The target was a PqqD family protein from the FCB group.

Target sequence: MKPKSNLRLRKIGRQYMIVNTRQENVDLSDVFTLNETAAGLWQQMIQGTTAPEELADWLCEIYEVDRETALQDVKKQLAQWKAYGLID

Starting nanobody, numbered sequentially along the chain: EVQLVESGGGLVQAGGSLRLFCAASGFRVEFFDMAWLRQAPGKRREWVATIYSDGSINYADSVKDRFTISRDNAKNTVSLQMNSLKPEDTAIYFCAREAMFSKRRDDPSYDYWGQGTQVTVSS

Every structure and every judgment about binding here came from computation, with nothing measured experimentally.

The first step changed two residues in the binder's CDR3, F to L at position 101 and R to I at position 105, and the modelled interface deteriorated. F101 had sat among target F32, L34, Q77, Q80, W81, Y84 and L86, and leucine no longer reached Q77 or W81. I105 picked up target V31 and T33, while contacts with target E68 and T69 disappeared. An underfilled pocket was a plausible cause, though either mutation could have contributed.

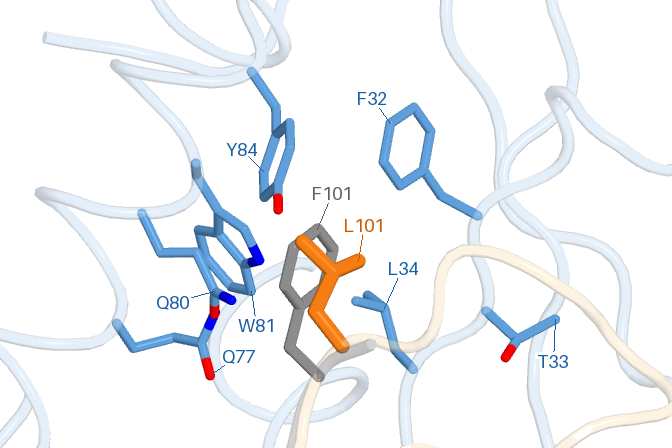
F to L at position 101 among target F32, L34, W81 and Y84, with the old side chain gray, the new one orange and target residues blue. Dashes in these pictures mark polar contacts in a single prediction; the discussion ignores those that don't recur across predictions.

Changing K to R at position 103 in CDR3 was predicted to be tolerated, without benefit. Arginine lay against target F32 and Y84 as lysine had, but gave up the contact with D30. The starting design remained the parent.

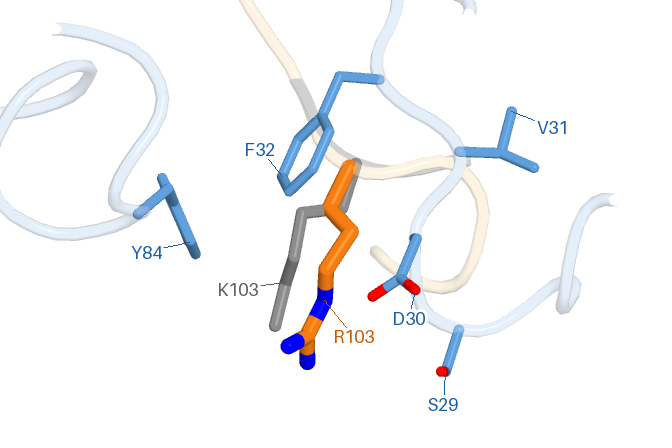
K to R at position 103, beside target D30, F32 and Y84.

The next mutation, F to Q at position 101, was predicted to be severely damaging. The binder could no longer be placed with confidence. Presumably a polar amide was a poor substitute for a phenyl ring in this largely hydrophobic pocket.

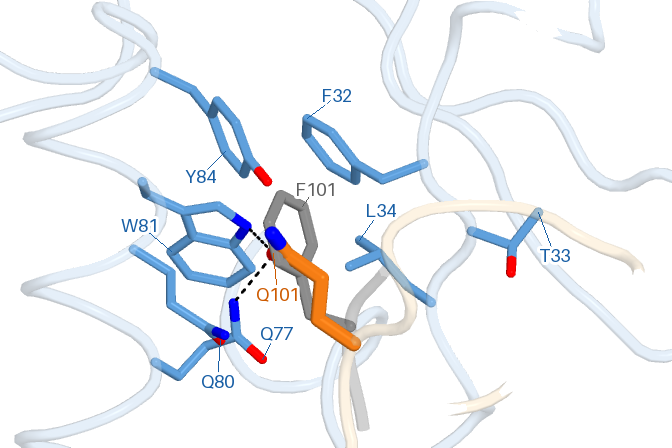
F to Q at position 101, with target F32, L34, W81 and Y84.

In CDR1, E to R at position 30 was expected to enhance affinity. The glutamate had made no lasting contact, whereas arginine formed a salt bridge with target E64, so the charge reversal probably suited this acidic neighbor. Elsewhere, binder D111 lost its like-charge approach to target D73, although binder E1 gained one to target E68. This design became the parent.

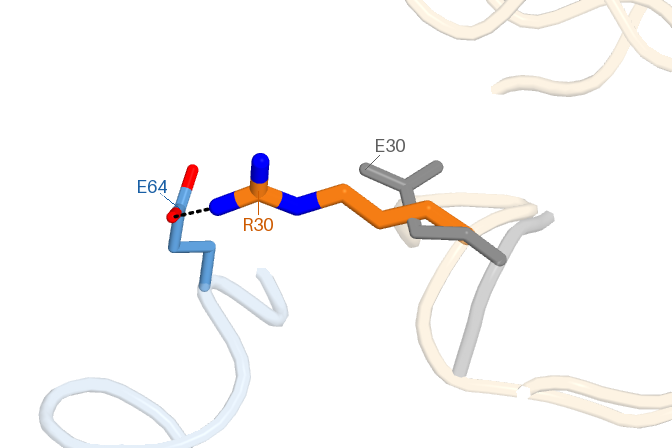
E to R at position 30, near target E64.

With R to I at position 105, this time alone, the binder was predicted to bind more weakly. Both side chains rested on target T33. Binder R104 gained a backbone hydrogen bond to target V31, while binder D111 lost a salt bridge to target K76. The cost may have been indirect, since the local contacts did not explain it.

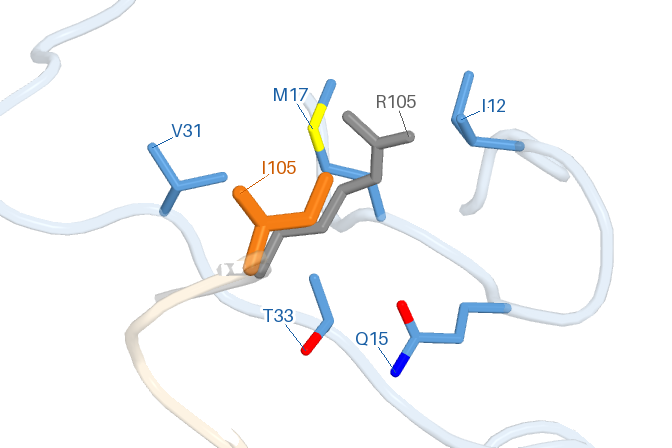
R to I at position 105, with target M17, V31 and T33.

The modelled interface deteriorated sharply on changing M to F at position 100 in CDR3. Methionine had fitted against target N35, T37, A38 and D73, its backbone bonded to that of N35, and the mutant had no reliable placement. A rigid ring probably could not occupy the space used by the flexible chain.

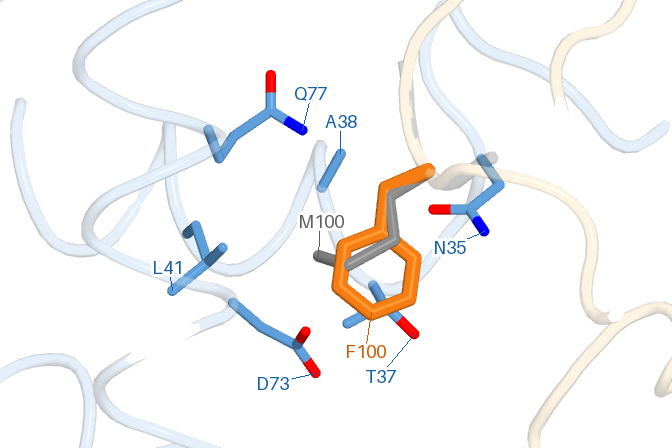
M to F at position 100, among target N35, T37, A38 and D73.

Combining Y to D at position 52 in CDR2 with M to F at position 100 was expected to reduce affinity greatly. Y52 had leaned on target R14, where aspartate might in principle have paired, but no dependable complex emerged. The phenylalanine had done as much alone, so the aspartate's effect could not be read.

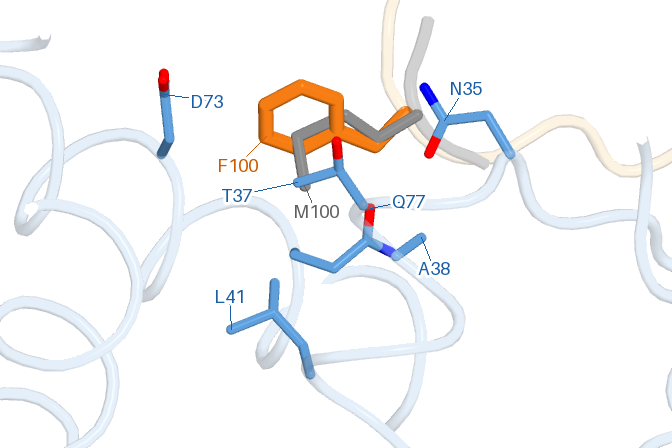
M to F at position 100 in the double mutant, with target N35, A38 and Q77.

Two adjacent mutations, K to R at position 103 and R to S at position 104, were together predicted to be advantageous. R103 kept target F32 and Y84 and added a salt bridge to D30. R104 had only grazed target S29 and V31, whereas serine settled against V31, bonding to its backbone through both main chain and hydroxyl. Since R103 alone had been neutral in an earlier parent, the smaller neighbor may have helped the loop seat. Both mutations were carried forward.

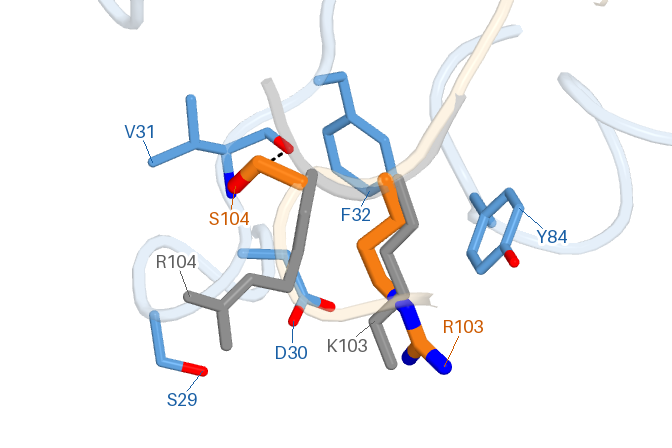
K to R at position 103 and R to S at position 104, along target D30, V31, F32 and Y84.

After F to M at position 27 in CDR1, the binder was predicted to bind far more weakly. Phenylalanine had merely brushed target E64 and V65, and methionine still brushed E64. However, binder E1 and G26 lost hydrogen bonds to target E68 and T69, and the binder's own F32 left target T37. This suggested that the ring supported the shape of CDR1.

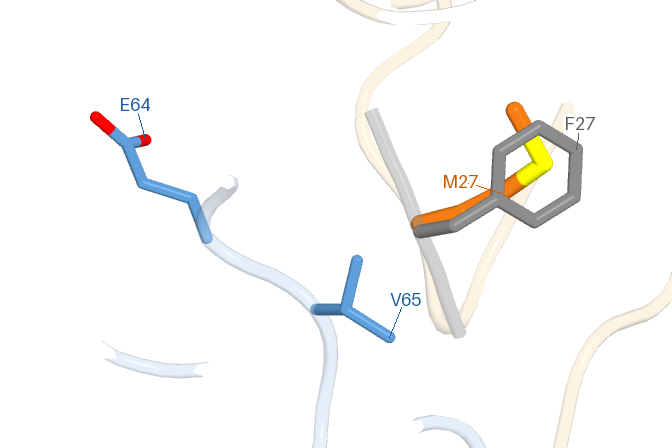
F to M at position 27, near target E64 and V65.

The following step paired S to E at position 102 with Y to R at position 112, both in CDR3, and was predicted to be highly damaging. S102 had hydrogen-bonded to target T33 through backbone and side chain, while Y112 had touched target Q72 and bonded to D73. With no trustworthy model of the mutant complex, the loss could not be assigned to either change.

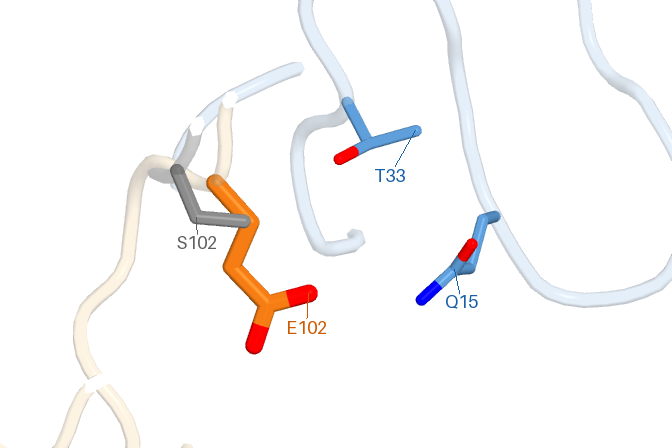
S to E at position 102, beside target Q15 and T33.

D to Y at position 54 in CDR2, together with S to R at position 102, was expected to reduce affinity substantially. Tyrosine exchanged a salt bridge with target R14 for packing against E36. Arginine retained the backbone pairing with target T33 but lacked serine's side-chain bond. The binder also shifted, bringing its R28 to target V65, D66 and T69 while its N-terminal contacts fell away.

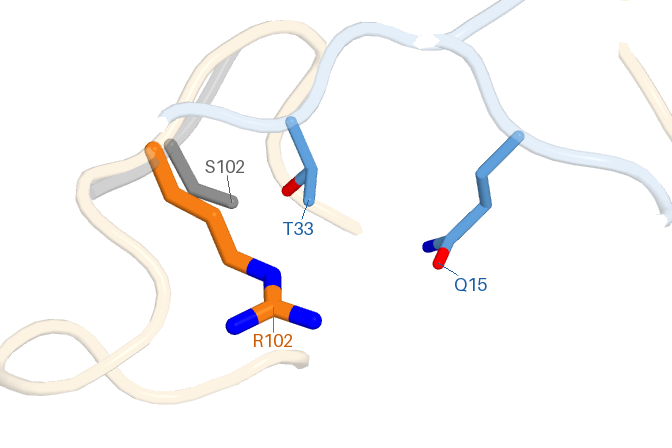
S to R at position 102 in the double mutant, with target Q15 and T33.

Expected affinity hardly moved with S to Y at position 104. Tyrosine preserved the backbone bond to target V31 and spread onto M17, L28 and T33, but the serine hydroxyl's bond was gone, as was the salt bridge from binder R103 to target D30. Gains and losses apparently cancelled, and the parent kept serine.

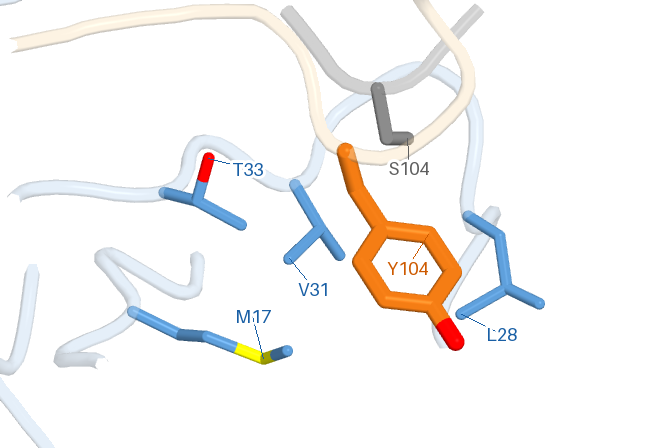
S to Y at position 104, among target M17, L28, V31 and T33.

Back in CDR1, R to T at position 28 improved the modelled interface. Arginine had rested on target E64, while threonine met V65 and hydrogen-bonded to D73 through both backbone and hydroxyl. The binder moved, giving up N-terminal contacts with target E68 and T69, as its R30 reached target Y63 and its F31 backbone bonded to target N35 and T37. A short polar side chain seemed to let CDR1 sit closer, and this design became the parent.

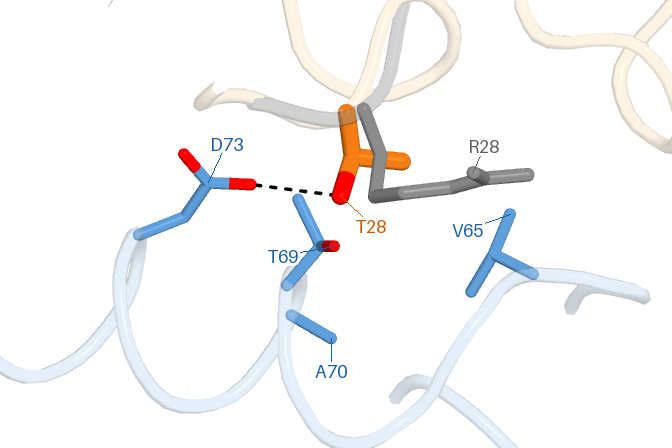
R to T at position 28, with the old binder laid onto the new pose beside target V65, T69, A70 and D73.

On its own, S to R at position 102 was predicted to be tolerated, with no gain, and was not retained. The pairing between its backbone and that of target T33 survived, although serine's other bonds to T33 did not. The hydroxyl thus looked dispensable, which cast suspicion on position 54 in the earlier pair, though the parent had since changed.

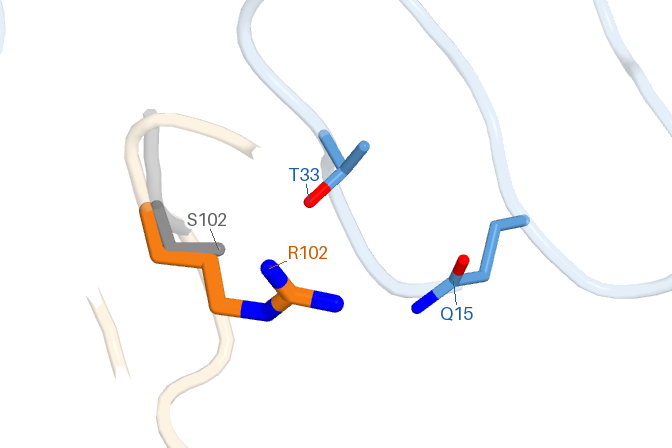
S to R at position 102, next to target Q15 and T33.

When T to F at position 28 was combined with S to V at position 102, the modelled interface deteriorated markedly. Phenylalanine lay on target V65, D66 and T69 without threonine's bonds to D73, and valine kept only the backbone pairing with target T33. Binder S53 and D54 also lost their polar links to target N35, E36 and R14. Bulk at 28 may have displaced the binder, but valine's share was not isolated.

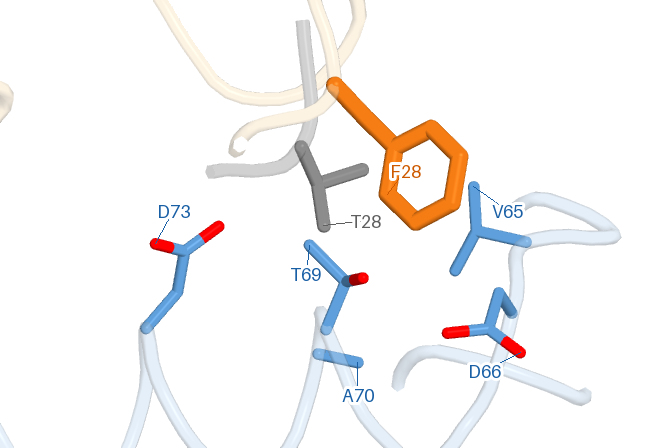
T to F at position 28, with target V65, D66, T69 and D73.

Mutating R to S at position 105 left predicted affinity about the same. Arginine had bonded to the backbone of target S29 and formed a salt bridge with D30, whereas serine only skimmed L28 and S29. New hydrogen bonds from binder R103 to target S29 and from binder S104 to target T33 may have compensated. The parent was kept.

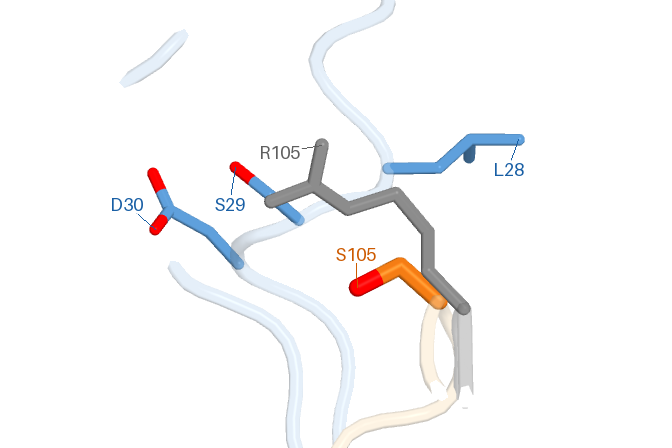
R to S at position 105, near target L28, S29 and D30.

A design carrying Y to E at position 52 and M to L at position 100 was predicted to bind more weakly. Glutamate replaced packing on target R14 with a salt bridge. Leucine held the backbone bond to target N35 and touched N35 and Q77, but lost A38, and binder F101 slipped off target Q77. The branched side chain may have fitted less well, although the glutamate could also have been responsible.

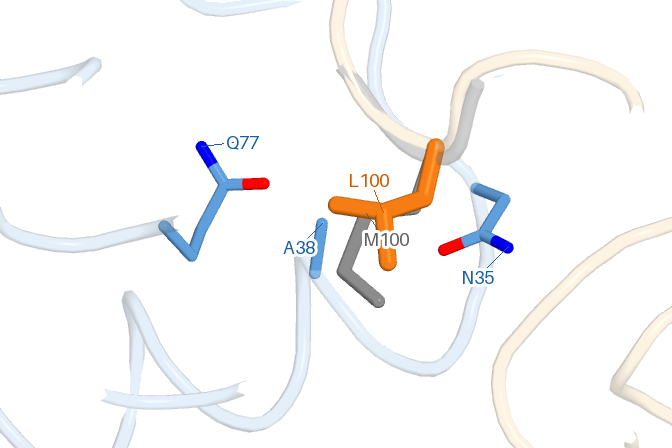
M to L at position 100, among target N35, A38 and Q77.

The best design overall carried R to T at position 28, E to R at position 30, K to R at position 103 and R to S at position 104. Its interface was modelled with confidence, and it was predicted to bind far more tightly than the starting nanobody.

Final sequence: EVQLVESGGGLVQAGGSLRLFCAASGFTVRFFDMAWLRQAPGKRREWVATIYSDGSINYADSVKDRFTISRDNAKNTVSLQMNSLKPEDTAIYFCAREAMFSRSRDDPSYDYWGQGTQVTVSS

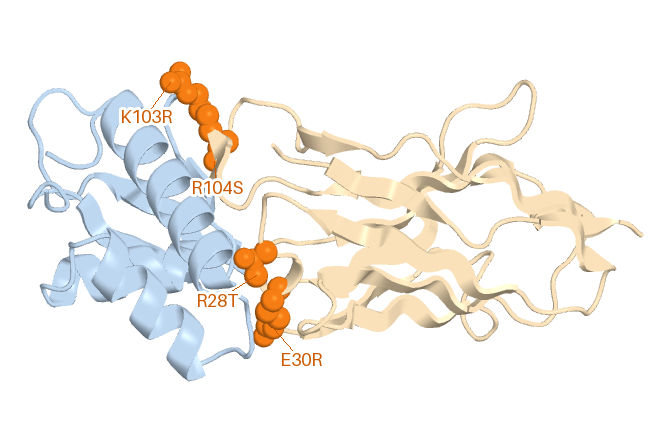
The whole final complex, with the target pale blue, the binder pale orange and the side chains that differ from the start as orange spheres.

The predictions favored a CDR3 whose backbone at 100, 102 and 104 paired with target N35, T33 and V31. Along that stretch they preferred flexible methionine at 100, phenylalanine at 101 in the hydrophobic pocket, and arginine at 103 together with serine at 104. In CDR1 they favored phenylalanine at 27, a small hydrogen-bonding residue at 28 facing target D73, and arginine over glutamate at 30. Binder F31, never varied, packed broadly around target L59, Y63 and V65, while binder Y52 and D54 held target R14.

Some side-chain changes at 102, 104 and 105 were tolerated, though isoleucine at 105 was not. The predictions argued most clearly against a polar residue at 101, a ring at 100 and loss of the ring at 27. On the weaker evidence of paired mutations, they also disfavored a smaller residue at 101, an aromatic at 28 and loss of the acid at 54.